Target, a WYL domain-containing protein from Candidatus Aeolococcaceae (possibly a single domain of it): MPTHDVTRVIESAVGERQVLRVTYAALDGTTATIEVEPLAIRFNKSKHRVLWVWSRRHGHVEELLWDGIEGAVPTGENFAPRPWIEPES

Starting binder, a nanobody (VHH) of 117 residues: QVQLQESGGGLVQAGGSLRLSCAASGSTSGIIYMGWYRQAPGKQRELVAVIGSKFTIYADSVKGRFTISRDNAKNTVYLQMDSLRPEDTAVYYCNAGSNSGGFKSYWGQGTQVTVSS

Predicted starting complex, target first:
């Protein structure tokens, strides 16, 4: 669960298109540090908050569960807007 | 306003160690995280390591070799750099992310680290 301060970092990065390095605890119990382009903060169909990202490592759009985000900092790089369609269902 | 002062850079042989320090002064109560970014000639500035109240983040290239730590009483962060390689050569900039009426980023002047083979 990100703190209030970490939430502010993510919100700023979405608005200013800042690349983030995120510490993420996946549901399988693994923790990873990942580099992402933060695209949008949304609620999924199960009413969970999520961060939609373009994963720099994997090269596709991913959903990060909000409660799995432990930390986030800008890398110092900004990213250009990319055409993407928010996945449905 | 936050002011950042780095120290500890220098010339070292490959395999050696350095310890960087960065002291924050001014309006420090809003600081969320502190750490280092680096910029090598001809490259963009990149994240090295940062430490927040409940998280620590490293670049993949430095994991296991660099350790970031914090002394809250001194508003100071340290970067212990071990097993240095020539590709670690860069200007290292202290950075603080602060949230006092909006998110802002503050930067130090930079300190040169040169690793010779």
């Amino acid at each position: 669960m990100p703190t209030h301060d970490v939430t502010r970092v993510i919100e700023s990065a979405v608005g200013e298109r800042q690349v983030l390095r995120v510490t993420y605890a996946a549901l399988d119990g693994t923790t990873a540090t990942i580099e992402v382009e933060p695209l949008a903060i949304r609620f999924n169909k199960s009413k969970h908050r999520v961060l939609w990202v373009w994963s720099r490592r994997h090269g596709h759009v991913e959903e990060l569960l909000w409660d799995g985000i432990e930390g986030a900092v800008p890398t110092g790089e900004n990213f250009a807007p990319r055409p993407w369609i928010e996945p449905e269902s | 306003q936050v002011q950042l002062q780095e120290s500890g850079g220098g010339l070292v042989q490959a395999g050696g160690s350095l310890r960087l320090s960065c002291a924050a002064s001014g309006s420090t109560s809003g600081i969320i995280y502190m750490g280092w970014y680096r910029q090598a000639p001809g490259k963009q500035r990149e994240l090295v390591a940062v430490i927040g109240s409940k998280f620590t983040i490293y670049a993949d290239s430095v994991k296991g070799r660099f350790t970031i730590s914090r002394d809250n009483a001194k508003n100071t962060v340290y970067l212990q750099m071990d097993s240095l390689r020539p590709e670690d050569t860069a200007v290292y900039y202290c950075n603080a992310g602060s949230n006092s009426g909006g998110f802002k980023s503050y930067w130090g002047q930079g300190t040169q680290v040169t690793v010779s083979s």

The site combined a target helix, including Asp5, Val6, Arg8, Val9 and Ser12, with strands carrying Arg21 and the stretch from Glu70 to Pro74. In the starting complex, binder Tyr33, Leu47, Val50, Phe55 and Ile57 gathered around target Val73, while binder Ile32, Asn99 and Phe103 lay against the helix. Binder Asp60 formed a salt bridge with target Arg21. Numbering here runs sequentially along each chain and follows no antibody scheme.

All complexes were computer models, so every contact and binding outcome below is a prediction rather than a measurement.

## Candidate 1: position 33

In this binder, p.Tyr33Ile was predicted to reduce binding sharply. Tyr33, in CDR1, had rested against target Val73 and Pro74. With isoleucine, the binder could not be placed reliably, leaving no new contacts to read. A short, branched side chain may have been unable to cover the nonpolar patch that the ring reached. The starting design remained the current lead.

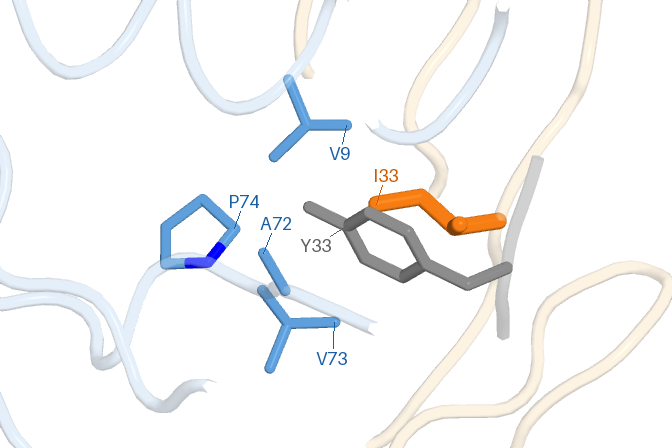
Close-up of p.Tyr33Ile, with the old side chain gray, the new one orange, and target Val9, Ala72, Val73 and Pro74 blue. Dashes in these pictures mark polar contacts in a single prediction; the description keeps to bonds found in a majority of the models.

## Candidate 2: positions 33 and 54

In silico, p.Tyr33Lys with p.Lys54Arg greatly lowered affinity for the target. The first edit put a flexible, charged chain where a ring had met target Val73 and Pro74. The second kept the charge of a CDR2 residue that had only grazed target Thr3 and Glu70. No dependable complex emerged. Losing the ring again was a plausible cause, though the two effects could not be separated, and neither edit was kept.

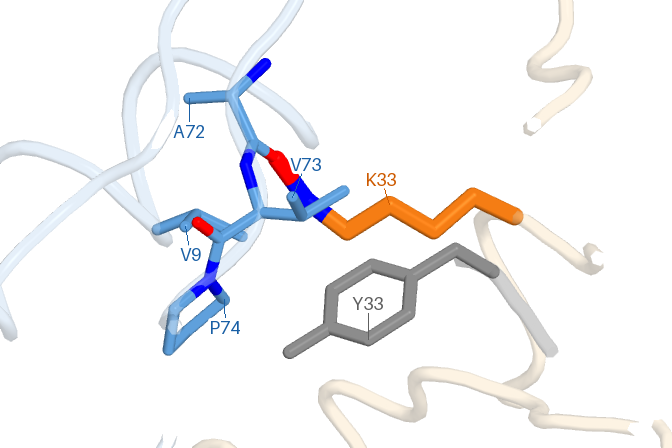
The p.Tyr33Lys edit beside target Val9, Ala72, Val73 and Pro74.

## Candidate 3: positions 50 and 99

Together, p.Val50Thr and p.Asn99Pro appeared highly detrimental to predicted binding. Val50 in CDR2 had touched target Val73, and Asn99 in CDR3 had lain against target Arg8. The edited binder's placement was too uncertain to interpret. Threonine brings a hydroxyl to a nonpolar contact, and proline restricts a loop's backbone, so either could have been responsible. Both were dropped.

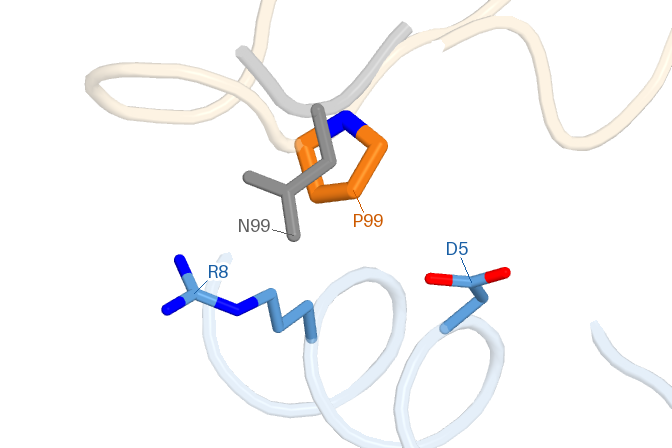
The p.Asn99Pro edit with target Asp5 and Arg8.

## Candidate 4: positions 55 and 58

There was reason to expect that p.Phe55Tyr with p.Tyr58Phe would make binding neither stronger nor weaker. In CDR2, Tyr55 kept the old ring's contacts with target Val6 and Gly71 but lost Val73. Binder residue 58 held its hydrogen bond to target Arg21 through its backbone, which needed no side-chain hydroxyl. The paired aromatic swaps seemed tolerated, but the current lead stayed as it was.

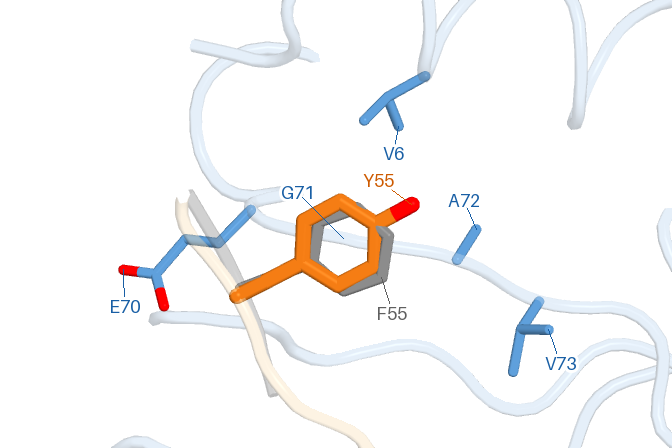
The p.Phe55Tyr edit among target Val6, Glu70, Gly71, Ala72 and Val73.

## Candidate 5: position 56

Summed up in a word, the prediction for p.Thr56Ser was neutral. This CDR2 residue only brushed target Thr23, both before and after the edit. Serine kept the hydroxyl and gave up a methyl group that apparently did little at the interface. The edit was not carried forward.

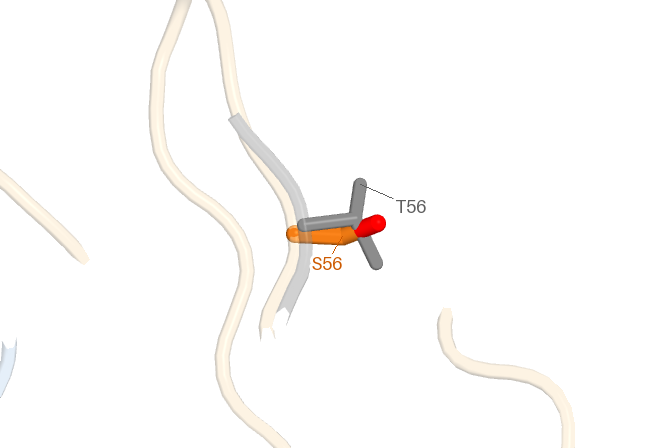
The p.Thr56Ser edit, with no target residue near enough to draw.

## Candidate 6: position 99

In this binder, p.Asn99Glu reduced predicted binding. Glutamate stayed against target Arg8, as asparagine had, and added a salt bridge to it, so the contacts alone did not explain the loss. Target Asp5 lay nearby on the helix, and repulsion from it, or the cost of stripping water from a charge, may have outweighed the new pairing. Asn99 was retained.

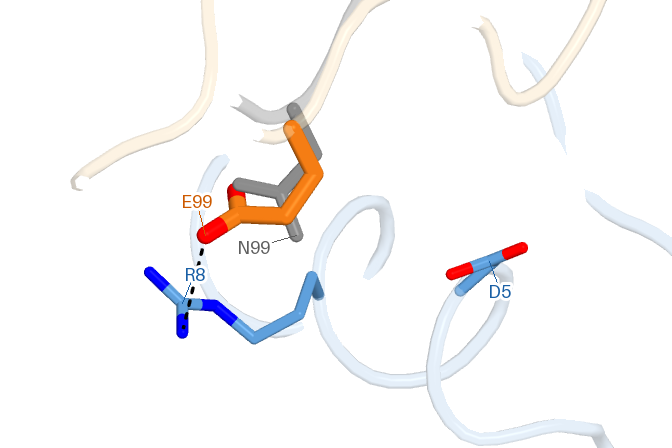
The p.Asn99Glu edit next to target Asp5 and Arg8.

## Candidate 7: positions 30 and 59

In silico, p.Gly30Ser with p.Ala59Ile raised affinity for the target. Position 30 in CDR1 had no lasting target contact in either form, and position 59 in CDR2 only skimmed target Arg21 in both. Elsewhere, binder Asn99 gained a hydrogen bond to target Asp5. Serine is less flexible than glycine and isoleucine fills more space than alanine, so either might have steadied the binding surface indirectly. Both edits entered the current lead.

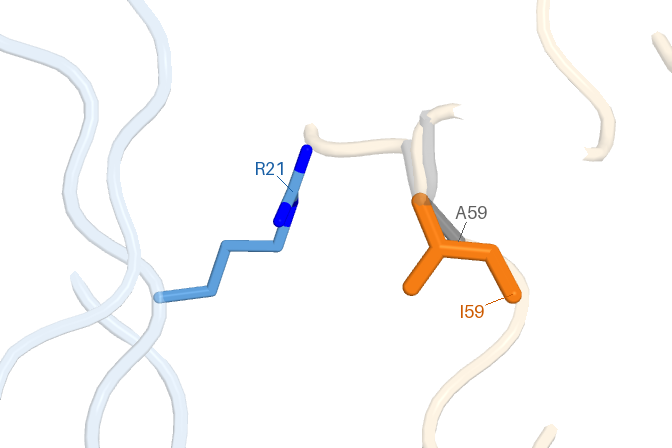
The p.Ala59Ile edit with target Arg21.

## Candidate 8: position 105

The edit p.Ser105Gln appeared beneficial to modelled binding. Serine at this CDR3 position had made no persistent contact, whereas glutamine came lightly against target Gln18 and Pro74. A longer, neutral polar chain may have suited the rim of the site, although such faint contacts were a thin explanation, and binder Phe55 lost its contact with target Val73. Gln105 was carried forward.

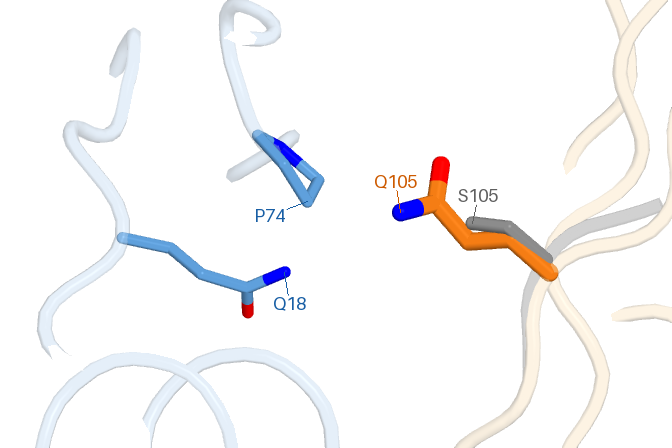
The p.Ser105Gln edit near target Gln18 and Pro74.

## Candidate 9: positions 50 and 55

There was reason to expect that p.Val50Leu with p.Phe55Leu would make binding much weaker. Binder Leu50 still met target Val73, but Leu55 gave up the ring's contacts with target Val6 and Gly71 and only grazed Val73. Binder Leu47 and Ile57 both came away from target Arg21, and Leu47 also left target Val73.

New contacts from binder Tyr37 to target Gly76 and from binder Phe103 to target Arg8 evidently did not compensate. The missing ring, extra bulk at position 50, or both may have shifted the fit. Neither edit was kept.

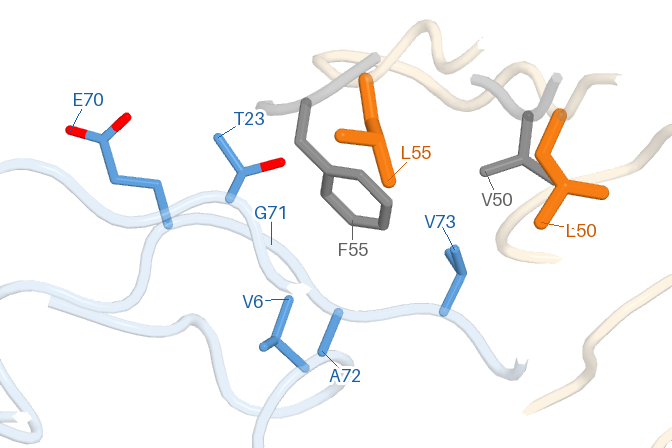
The p.Phe55Leu and p.Val50Leu edits with target Val6, Thr23 and Glu70 through Val73.

## Candidate 10: positions 58 and 98

For p.Tyr58Phe with p.Ser98Val, the prediction in a word was better. Binder Phe58 preserved the backbone hydrogen bond to target Arg21, and position 98 in CDR3 had no regular target contact before or after, so the contacts left the gain unexplained. Valine might have helped shape CDR3, a guess consistent with Phe58 having been part of a neutral pair in candidate 4, but neither edit was tried alone. Both joined the current lead.

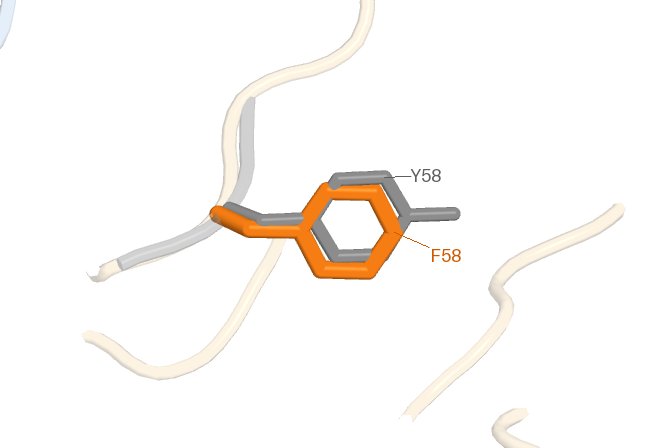
The p.Tyr58Phe edit, with no target residue close enough to be shown.

## Candidate 11: positions 56 and 99

In this binder, p.Thr56Leu with p.Asn99Phe was computed to reduce binding severely. Leu56, like threonine, hardly reached target Thr23. Phe99 stayed against target Arg8 but lost the hydrogen bond to target Asp5, which a phenyl ring cannot supply. That was the clearest change, although either polar-to-hydrophobic swap could have contributed. The current lead was unchanged.

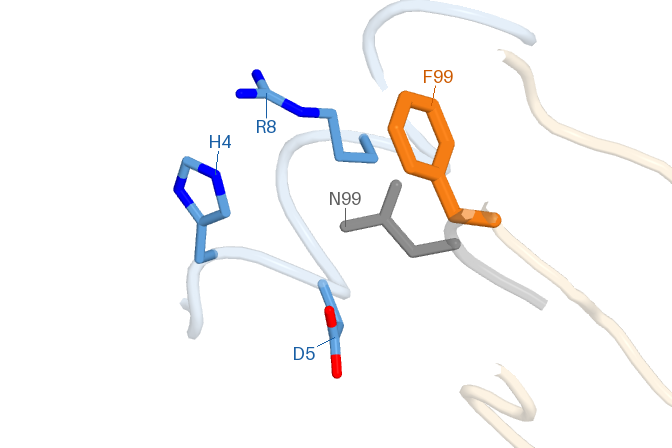
The p.Asn99Phe edit with target His4, Asp5 and Arg8.

## Candidate 12: positions 33 and 57

In silico, p.Tyr33Ile with p.Ile57Leu lowered affinity by a wide margin. Where binder Tyr33 had pressed on target Val73, isoleucine made only glancing contact with target Val9, Val73 and Pro74. In CDR2, Leu57 kept target Arg21 and Val73 but exchanged target Ala72 for target Thr33.

Binder Lys54 gained a contact with target Thr3, while hydrogen bonds disappeared from binder Leu47, Phe58 and Asn99 to target Thr75, Arg21 and Asp5, respectively. This suggested a broadly unseated interface. Candidate 1 implied that losing Tyr33 could have been enough, leaving the effect of Leu57 unknown. Both edits were discarded.

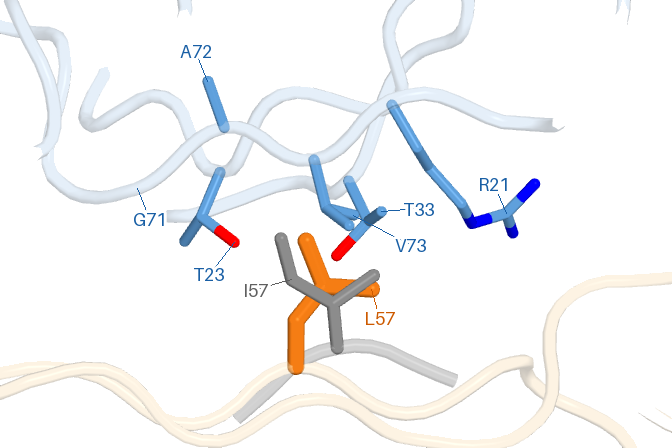
The p.Ile57Leu edit among target Arg21, Thr23, Thr33, Gly71, Ala72 and Val73.

## Candidate 13: position 32

The edit p.Ile32Lys appeared strongly detrimental to predicted binding. Both side chains at this CDR1 position lay against target Asp5, but lysine formed no salt bridge with it. Binder Phe55 regained target Val73, and nothing in these contacts accounted for the drop. With target Val9 close by, the spot may have favored a compact hydrophobic group over a charge. Ile32 stayed.

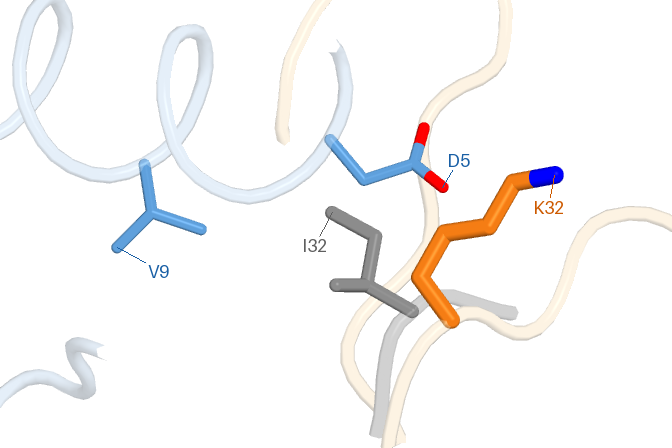
The p.Ile32Lys edit beside target Asp5 and Val9.

## Candidate 14: position 58

There was reason to expect that p.Phe58Gln would leave binding about as strong as before. The backbone hydrogen bond to target Arg21 survived removal of the ring, and binder Ile57 picked up a contact with target Gly71. Tyrosine, phenylalanine and glutamine had all supported that bond, suggesting that the main chain mattered most here. The current lead kept Phe58.

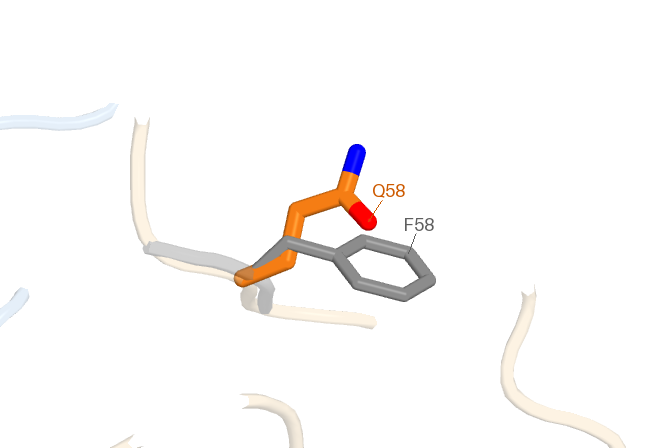
The p.Phe58Gln edit, with no target residue within drawing range.

## Candidate 15: positions 33 and 103

Summed up briefly, p.Tyr33Val with p.Phe103Ile was predicted to be far worse. Binder Val33 lost the contact with target Val73 and found no stable replacement. In CDR3, Ile103 retained target Val9 and Ser12 but traded Pro74 for Arg8, while binder Asn99 lost its hold on target Asp5 and Arg8. Smaller branched chains probably could not span what the two rings had covered, though each edit's share was unresolved. Neither was adopted.

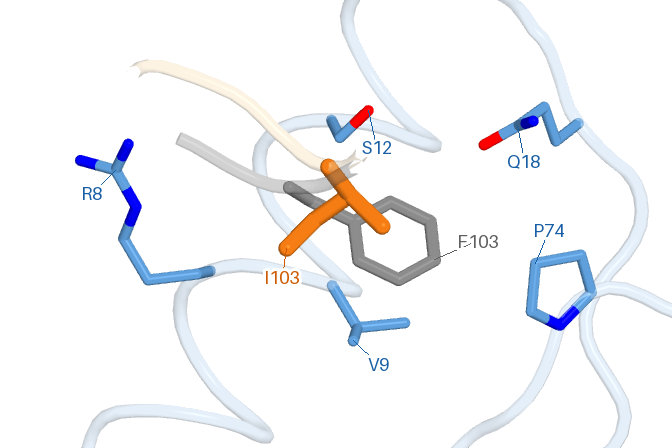
The p.Phe103Ile edit with target Arg8, Val9, Ser12, Gln18 and Pro74.

## Candidate 16: position 59

In this binder, p.Ile59Leu reduced computed binding. The light touch on target Arg21 vanished. In the framework, binder Leu47 lost both its packing and its backbone hydrogen bond with target Thr75, while binder Tyr37 and Phe55 gained contacts with target Thr75 and Val73, respectively. Moving the side chain's branch point may have disturbed how the nearby framework sat on the target. Ile59 was retained.

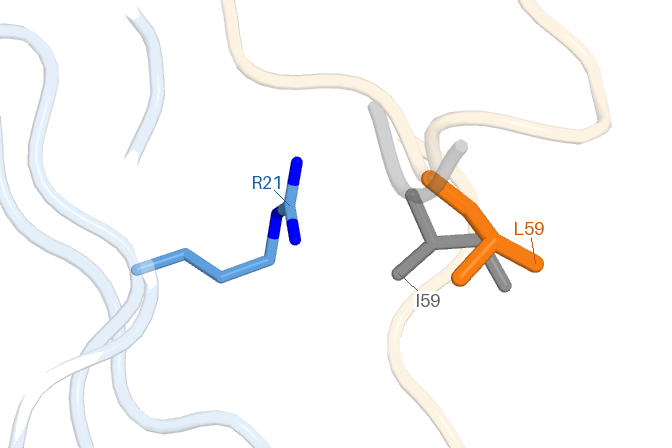
The p.Ile59Leu edit near target Arg21.

## Candidate 17: position 59

In silico, p.Ile59Pro lowered affinity for the target. Proline brushed target Arg21 much as isoleucine had, so the contacts offered no explanation. Taken with the leucine result, this hinted that isoleucine's particular shape supported the binder's local structure. The edit was set aside.

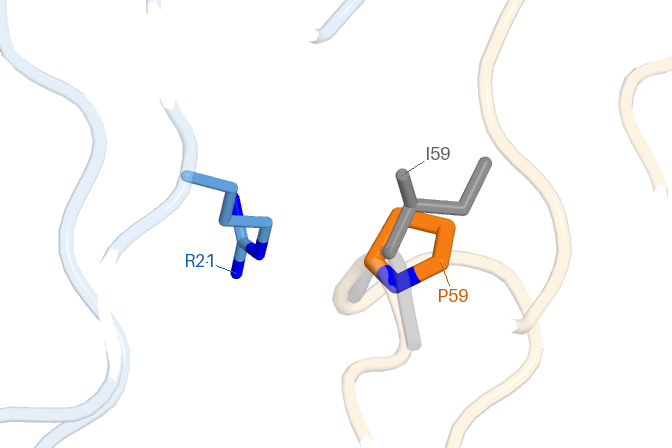
The p.Ile59Pro edit alongside target Arg21.

## Candidate 18: position 99

On its own, p.Asn99Phe appeared detrimental to modelled binding. The ring again kept contact with target Arg8 and forfeited the hydrogen bond to target Asp5, while binder Tyr33 gained a contact with target Pro74. As with glutamate, the result suggested that a small, neutral amide suited this spot between opposite charges. The loss was smaller than in candidate 11, implying that p.Thr56Leu had added a cost there. Asn99 stayed.

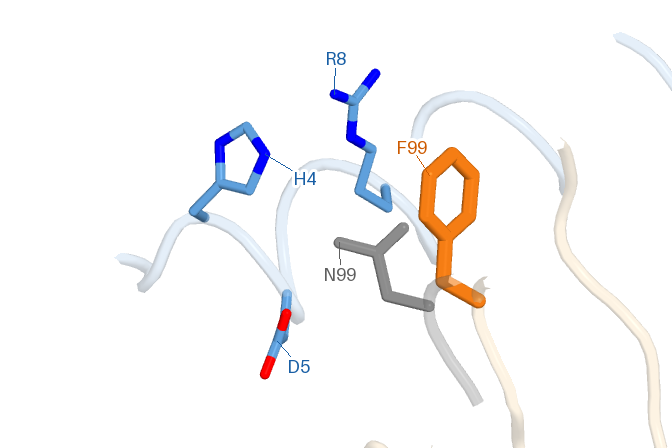
The p.Asn99Phe edit shown beside target His4, Asp5 and Arg8.

## The resulting design

Candidate 10 was the best design overall, carrying p.Gly30Ser, p.Tyr58Phe, p.Ala59Ile, p.Ser98Val and p.Ser105Gln. It was predicted to bind far better than the starting nanobody, and its interface was modelled with confidence.

Final sequence: QVQLQESGGGLVQAGGSLRLSCAASGSTSSIIYMGWYRQAPGKQRELVAVIGSKFTIFIDSVKGRFTISRDNAKNTVYLQMDSLRPEDTAVYYCNAGVNSGGFKQYWGQGTQVTVSS

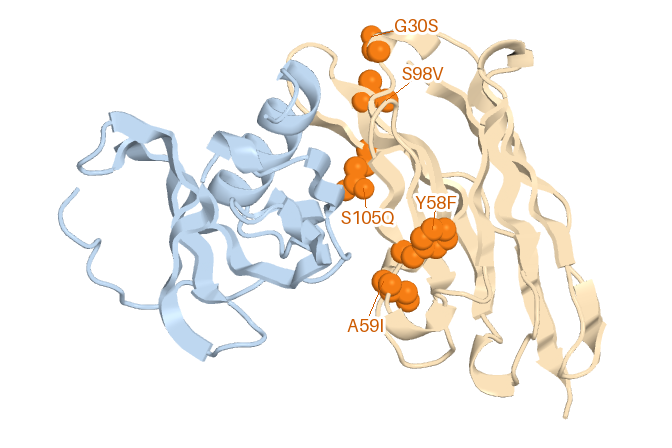
The whole final complex, with the target pale blue, the binder pale orange and the side chains that differ from the start as orange spheres.

## What the predictions favored

The predictions favored a hydrophobic cluster around target Val73, built from binder Tyr33, Leu47, Val50 and Ile57. Two further rings linked the target's helix and strand: binder Phe55 over target Val6, Glu70 and Gly71, and binder Phe103 over target Val9, Ser12 and Pro74. The case for Tyr33 was strongest, since every candidate replacing it fared far worse. Binder Val50, Phe55, Ile57 and Phe103 were changed only in pairs, so their individual needs were less certain, though tyrosine seemed acceptable at position 55.

Polar contacts framed this cluster. Binder Tyr37 and Leu47 hydrogen-bonded to the backbone of target Pro74 and Thr75, and binder Asp60 paired with target Arg21, although none of these was tested by an edit. Binder position 58 also held target Arg21, through its backbone, and accepted an aromatic or a polar side chain. Against the helix, the models preferred hydrophobic Ile32 and small, neutral Asn99 on the binder.

The predicted gains came from edits that left the central side chains intact: glutamine at rim position 105, Ser30 with Ile59, and Phe58 with Val98. The models disfavored trading interface rings for aliphatic chains, replacing binder Ile59 with leucine or proline, and putting a bulky ring at position 99. They also disfavored binder Lys32 and Glu99, even though each sat beside an opposite charge on the target.